# Designing a minibinder against an HTH arsR-type domain-containing protein from Maritalea

Target sequence: MLSREQIEDAASLAHAFSSTTRMQILLELLQGERCVEELSKLTEYNAANCSQHLQLLRRLKIVRAFRRGHSNFYCLEHTEHVRSVLCALSQQSEV

Starting binder: SSESERLAKAFKKIAEQDDDDDLLVFAIMMFALAGAAEEGDDEAVKIIKNALENYLKEHGYSSKEAKELADAFVQYGKENDKKDLEELIKAIRN

Here is the predicted structure of the unmutated complex.
């Protein structure tokens, strides 16, 4: 059985996955590192919208940012449970 | 509420069959489904519900049981505020 702390952590992390926009961003990041411009193109949300969601995901410690050249890139933190959730969410095409 | 008790009973039954790591993934998806339903994000509800049903079937639950449980969390998210979610968490742990 989960501890109180684990249950509270799960409830907090769940905010990352309760939005279609954030879910789409995270599924793209599951495939590799992306800058905001790439995420905007891949998800068809504008760059400002993507950036706002990425800031929330950073506060939840689900993604981290790093600089490459003159651009900020984002990647998933190495958390097994987040990756397991994302894998489950990505299996939509075959019922 | 009777819905909170029903959900807590179902969660405890699942916990008997899974280890803590699998249970944590399950909890995240259940809370995400409830949150998506509360926010009215219908597409997120659809995606999470389908993933949750598949997850439960991989862990030995029937399609009917998986659908009924997922539907209960959607309804719970639409009807309850965050205090009711904390009450569900406490019921699960008792």
């Amino acid at each position: 059985m989960l501890s109180r702390e684990q249950i509270e952590d799960a409830a907090s992390l769940a905010h990352a996955f309760s939005s279609t926009t954030r879910m789409q961003i995270l599924l793209e990041l599951l495939q590799g590192e992306r800058c905001v411009e790439e995420l905007s193109k891949l998800t068809e949300y504008n760059a400002a919208n993507c950036s706002q969601h990425l800031q929330l995901l950073r506060r939840l410690k689900i993604v981290r940012a790093f600089r490459r050249g003159h651009s900020n890139f984002y990647c998933l933190e190495h958390t097994e449970h987040v990756r397991s959730v994302l894998c489950a969410l990505s299996q939509q095409s075959e019922v | 509420s009777s819905e909170s008790e029903r959900l807590a009973k179902a969660f405890k039954k699942i916990a008997e069959q899974d280890d803590d790591d699998d249970l944590l993934v399950f909890a995240i998806m259940m809370f995400a489904l409830a949150g998506a339903a509360e926010e009215g994000d219908d597409e997120a509800v659809k995606i999470i519900k389908n993933a949750l049903e598949n997850y439960l079937k991989e862990h030995g639950y029937s399609s009917k049981e998986a659908k009924e449980l997922a539907d209960a969390f959607v309804q719970y998210g639409k009807e309850n505020d965050k205090k009711d979610l904390e009450e569900l968490i406490k019921a699960i742990r008792n």

All structures and effects on binding described here come from computation rather than experiment.

## A32->S + G35->S

Predicted affinity is essentially unchanged, so the starting design remains the parent. In binder helix 2, S32 gains a hydrogen bond to the backbone of target A14 but loses alanine's packing against target F17. S35 only grazes the surface. The gains and losses may cancel.

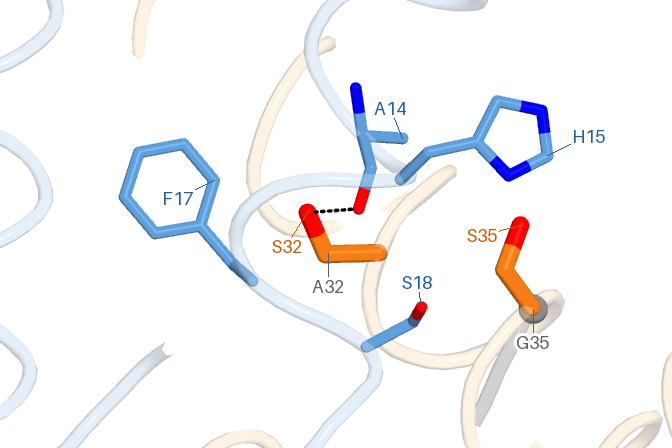
A32->S + G35->S near target A14, H15, F17 and S18, with old side chains gray, new ones orange and target residues blue. These views use one predicted model apiece and draw its polar contacts as dashes; the discussion ignores those that don't recur across predictions.

## K12->H + L23->W + A36->L + R93->M

Predicted affinity decreases, and the parent stays. W23 trades target M1 for I7, while L36 still contacts only target S18. M93, in helix 5, loses arginine's hydrogen bond to the backbone of target L2. Binder D41 and A44 also each lose a hydrogen bond to target T20, so the cost may be distributed.

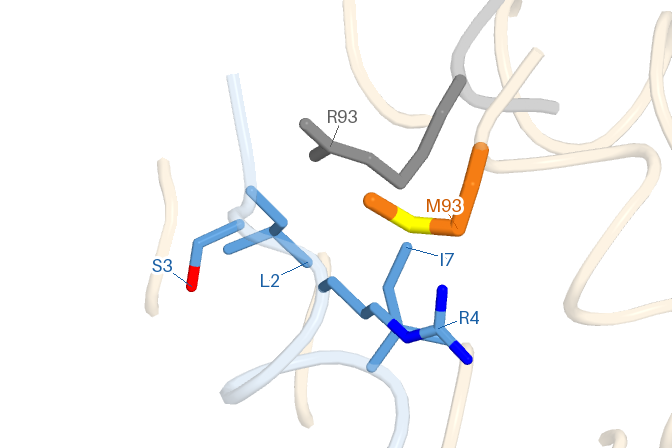
R93->M beside target L2, S3, R4 and I7.

## A32->Y + D41->A

This mutant is expected to reduce affinity sharply. Y32 leaves target A14 and reaches M23 and L89, but A41 cannot make the loop aspartate's hydrogen bonds to target T20. Binder A44 loses its bond there too. A missing polar anchor and a ring wedged into a tight space are both plausible causes.

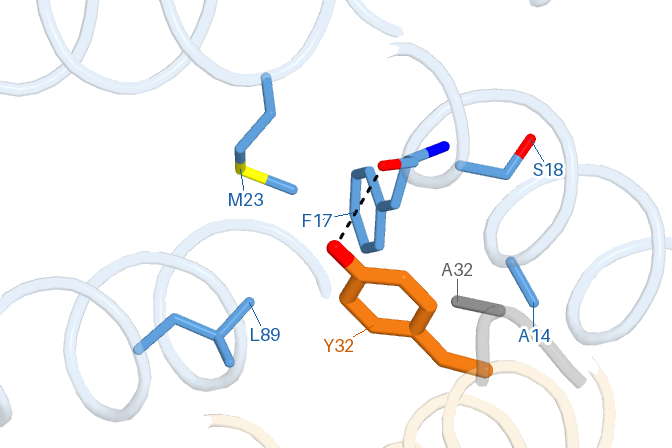
A32->Y among target A14, F17, S18, M23 and L89.

## I28->V + A44->P

Here predicted affinity falls. The shorter V28 keeps most of isoleucine's contacts but no longer reaches target L13. At the start of helix 3, P44 loses the backbone hydrogen bond to target T20. Proline has no amide hydrogen to donate, making it the likelier culprit.

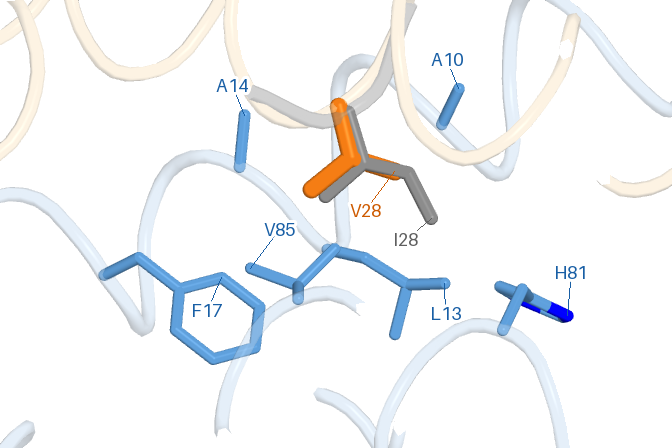
I28->V facing target A10, L13, A14, F17 and V85.

## D20->W + A32->E + D41->Y

Predicted affinity drops steeply, and the complex cannot be modelled reliably. Judging from the parent, E32 would bring charge against nonpolar target A14 and F17, while aromatic rings replace the aspartates that hydrogen-bond to target M1 and T20.

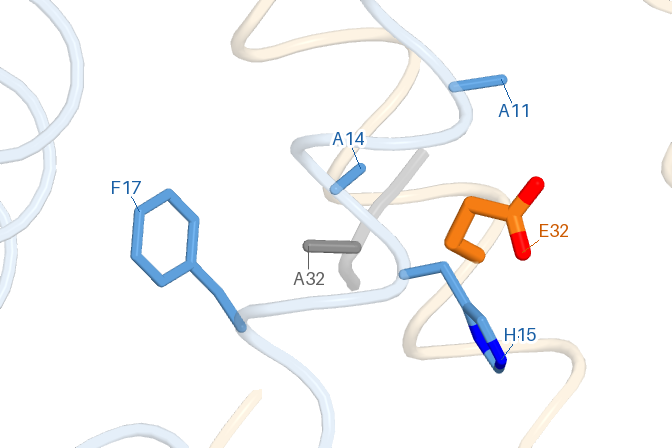
A32->E near target A11, A14, H15 and F17.

## D20->L + M29->F + A32->L + A36->S

A large loss of affinity is expected, again without a dependable binding arrangement. In the parent, M29 rests on target V85 and A32 on target A14 and F17. Enlarging both may crowd helix 2, even though the replacements are hydrophobic. The other two mutations could also contribute.

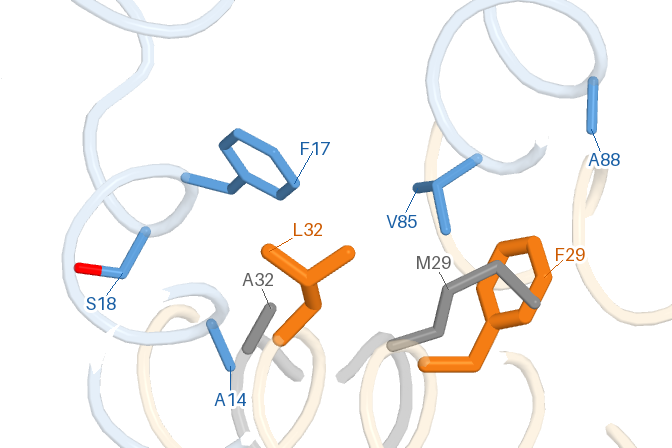
A32->L + M29->F near target A14, F17, S18, V85 and A88.

## L24->F + K82->L

Predicted affinity increases, and this mutant becomes the parent. In helix 2, L24 contacts target L2 and H81; F24 keeps both and adds Q6, D9, A10 and L13. The broad ring seems to fill space that leucine leaves open. L82 only brushes target A11 and H15, but its helix 5 neighbors E86 and K90 gain contacts, so both mutations may help.

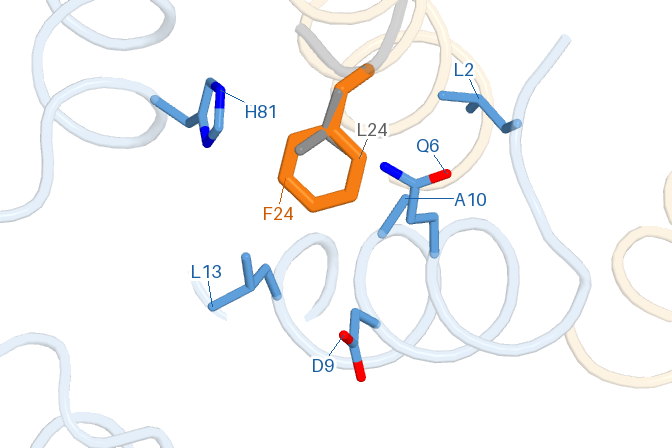
L24->F among target L2, Q6, D9, A10, L13 and H81.

## A15->M + V25->S + I48->F

These mutations are expected to reduce affinity. M15 still touches target M1, and F48 adds target F17 to isoleucine's contacts with M23 and L89. However, polar S25 gives up valine's packing on target H81, S84 and V85, and binder I28 loses target F17. The new ring may simply displace existing packing.

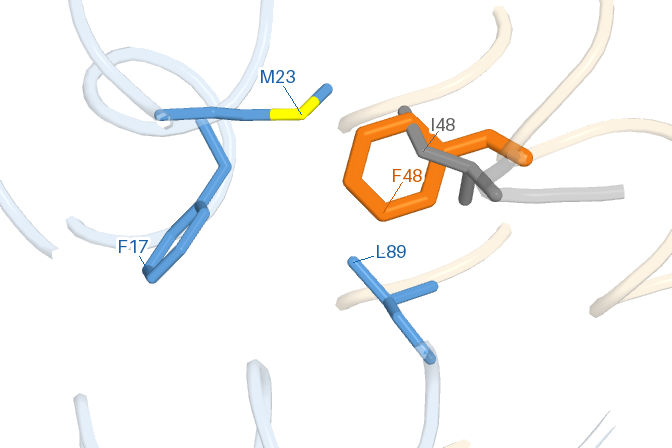
I48->F beside target F17, M23 and L89.

## F24->N + E86->D

The mutant has lower predicted affinity than its parent. N24 retains only target L2 and H81 from the ring's broad footprint. D86 exchanges packing on target E8 and A11 for a salt bridge with target R4. The better charge pairing apparently cannot repay the lost packing.

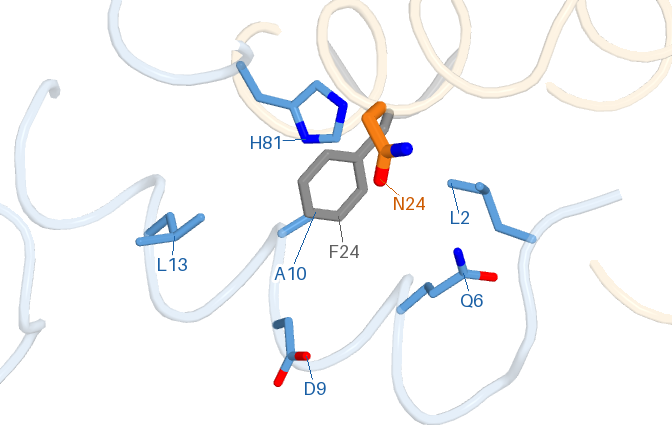
F24->N among target L2, Q6, D9, A10, L13 and H81.

## F11->Y + D21->G + L23->F + A44->R

Predicted affinity decreases greatly. G21 loses the hydrogen bond to target H81. R44 lies against target S18 and M23 but forfeits the backbone bond to T20, while binder A32 and A36 lose their packing. The long arginine may push this end of the interface apart.

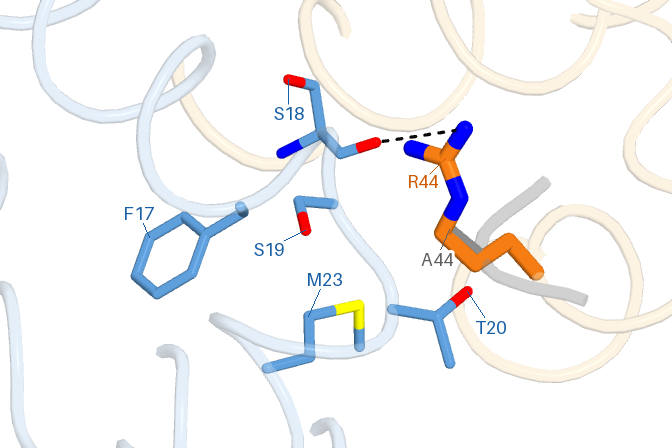
A44->R near target F17, S18, S19, T20 and M23.

## D21->E + F31->V + I48->T

A much weaker interaction is predicted. E21 fails to keep the hydrogen bond to target H81. V31 touches only target A14, whereas phenylalanine covers I7, A10 and A11, and the smaller, polar T48 loses target M23. Thinning the hydrophobic contact on helices 2 and 3 together probably hurts.

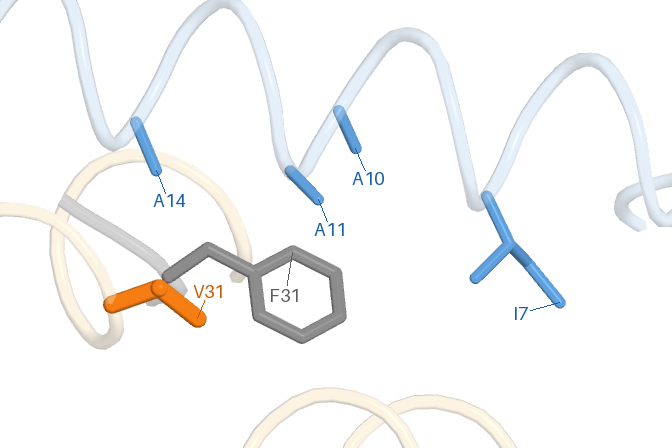
F31->V near target I7, A10, A11 and A14.

## F11->Y + D20->E + R93->S

This combination is expected to enhance affinity and becomes the new parent. The contacts explain little: all three new residues merely skim the target's N-terminal end, and hydrogen bonds to the target M1 and L2 backbones disappear. S93 does remove a positive charge near target R4, and binder L82 settles onto target A11, but no single mutation can be credited.

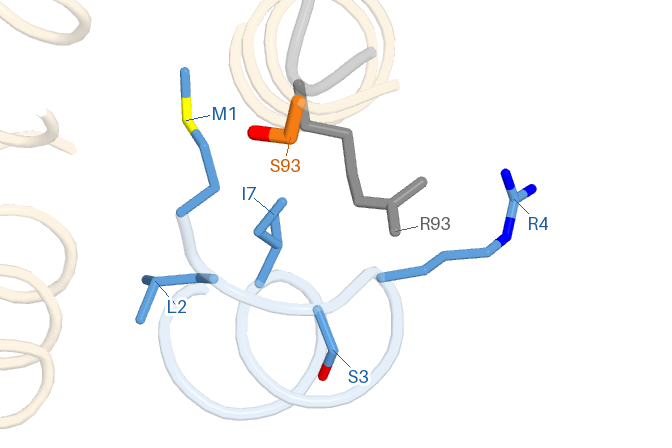
R93->S beside target M1, L2, S3, R4 and I7.

## E20->D + F24->L + E86->L

Predicted affinity declines. D20 restores the hydrogen bond to target M1, and L86 removes a negative charge near target E8, both seemingly helpful. Yet L24 loses target Q6, D9 and L13. As with asparagine, giving up the ring accompanies a loss, which suggests its size matters.

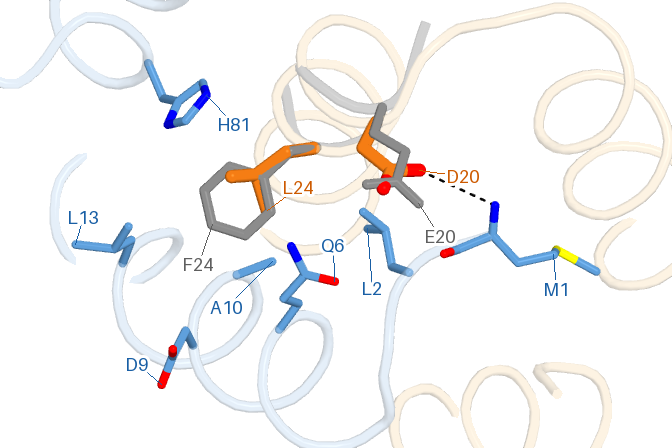
F24->L + E20->D near target M1, L2, Q6, D9, A10, L13 and H81.

## Y11->Q + N54->R + L82->R + I92->H

The expected result is a large reduction in affinity. R54 hydrogen-bonds to the backbone of target A88, and R82 to target A11 and H15, while Q11 and H92 make little or no contact. The contacts do not account for so large a drop, though Y11 and I92 may support the binder's own fold.

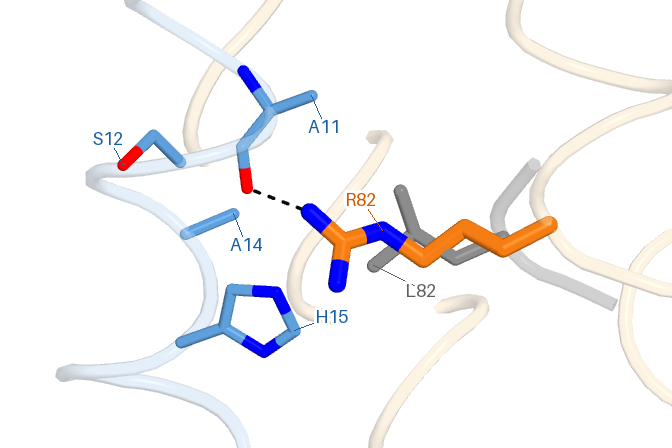
L82->R beside target A11, S12, A14 and H15.

## L23->D + G35->A + D41->L + A44->T

Predicted affinity goes down. D23 loses target M1, and L41 loses both of aspartate's hydrogen bonds to target T20. T44 makes its own bond to T20, but alanine's backbone bond is gone. Threonine seems an incomplete substitute for the original network.

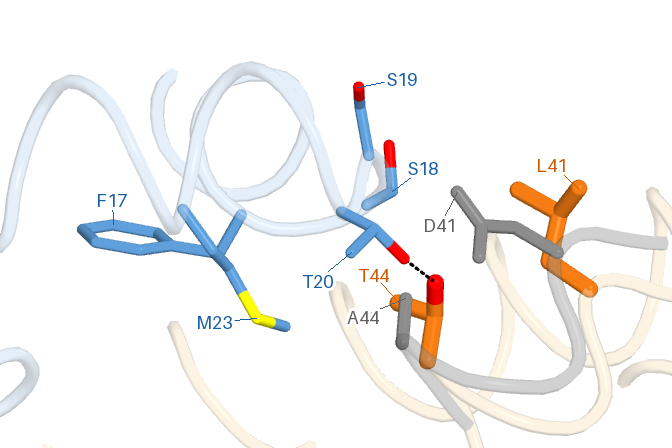
A44->T + D41->L near target F17, S18, S19, T20 and M23.

## E43->L + A51->M + L82->D + I89->K

Predicted affinity holds roughly steady, and the parent is kept. In helix 3, L43 and M51 extend to target E94 and Q92, respectively, while K89 forms a salt bridge with target E8. D82 loses target A11, and binder I47 loses target L89. Gains at the rim may offset the lost packing.

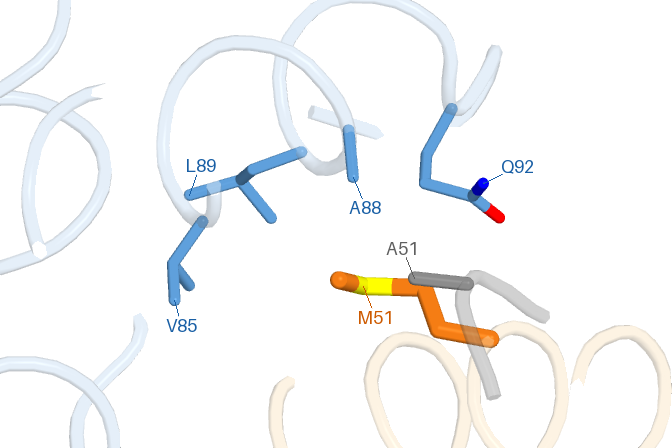
A51->M beside target V85, A88, L89 and Q92.

## V25->L + I28->V + F31->L + K46->R

Predicted affinity rises, making this mutant the parent. L25 shifts from target H81 and S84 to the nonpolar V85 and A88. The smaller V28 and L31 release target F17 and I7, respectively, and R46 makes no lasting contact. Binder A32 gains a backbone hydrogen bond to target S18, and binder E39 a salt bridge with target R22, suggesting that helix 2 seats better. I28->V also appears in the earlier mutant with P44, so its value needs judging in context.

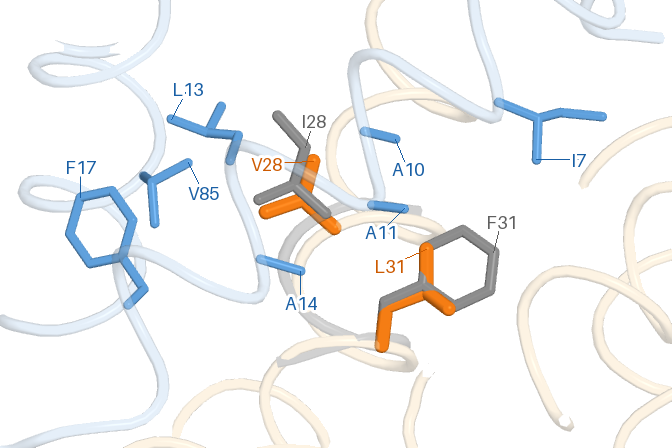
I28->V + F31->L facing target I7, A10, A11, L13, A14, F17 and V85.

## E39->H + E43->M + E86->F + K90->R

These changes are expected to reduce affinity. M43 packs against target T20 and F86 against target I7, E8 and A11. However, H39 loses the salt bridge with target R22, and R90 loses the one with target E8 while staying near positive R4. Added nonpolar contact apparently does not replace the two charge pairs.

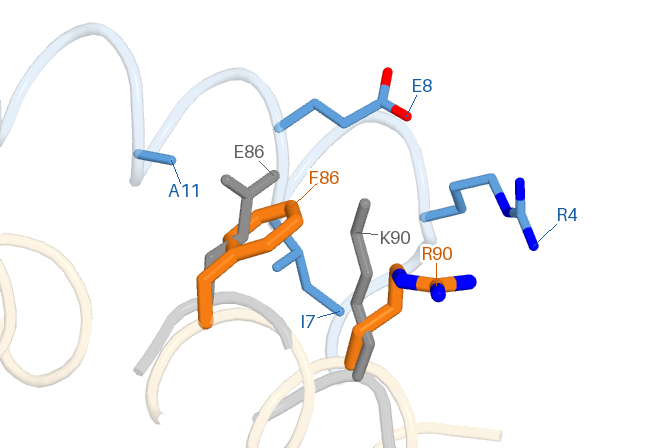
K90->R + E86->F near target R4, I7, E8 and A11.

## K90->W + I92->F

Predicted affinity decreases, so the parent stands. W90 lies on target S3, R4 and I7 but cannot form the salt bridge with E8, and F92 stays peripheral. Binder F24 loses target L2, and binder L82 loses target A11 and A14, suggesting that the added bulk disturbs packing elsewhere.

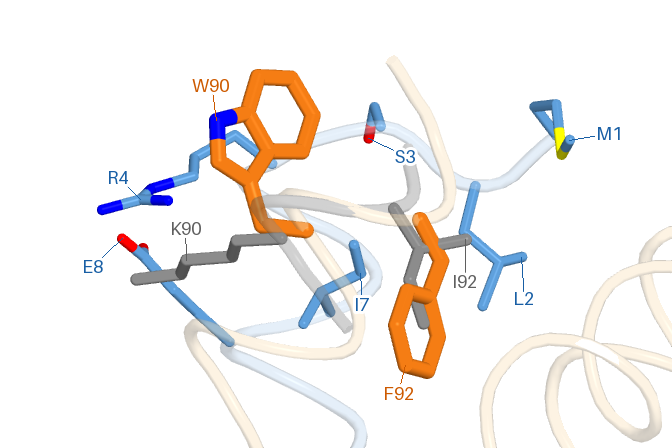
K90->W + I92->F near target M1, L2, S3, R4, I7 and E8.

## The final design

The best design carries L24->F + K82->L, then F11->Y + D20->E + R93->S, then V25->L + I28->V + F31->L + K46->R. Its interface is modelled with confidence, and its predicted affinity is far above the starting binder's.

Final binder: SSESERLAKAYKKIAEQDDEDDLFLFAVMMLALAGAAEEGDDEAVRIIKNALENYLKEHGYSSKEAKELADAFVQYGKENDLKDLEELIKAISN

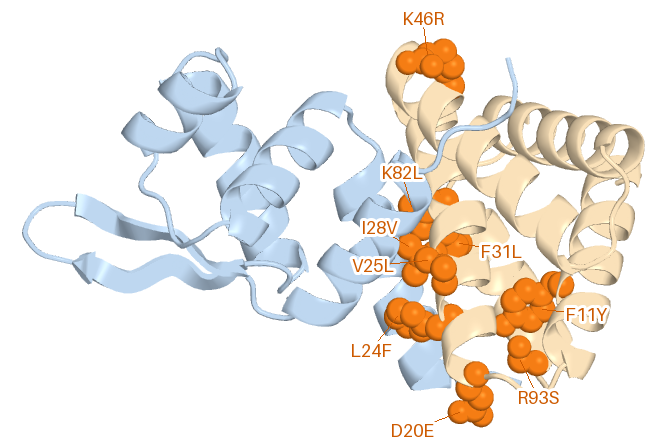
The final complex, with the target pale blue, the binder pale orange and side chains that differ from the start as orange spheres.

## What the target wants from a binder

The predictions favor a closely fitted hydrophobic face on binder helix 2: an aromatic ring at 24, between target L2, L13 and H81, and medium aliphatic residues at 25, 28 and 31, against target A10, A11, A14 and V85. Binder I47 and I48 extend this surface over target M23 and L89.

Around that face, they favor small residues at binder 32 and 44, D41 hydrogen-bonded to target T20, and E39 and K90 paired with target R22 and E8. Since the mutations come in groups, each preference is an inference.

The predictions argue against bulk at binder 32, replacing D41 or A44, shrinking F24, and small polar residues at 25 or 48. They also discourage adding rings or hydrogen bonds at the expense of packing and salt bridges that already fit.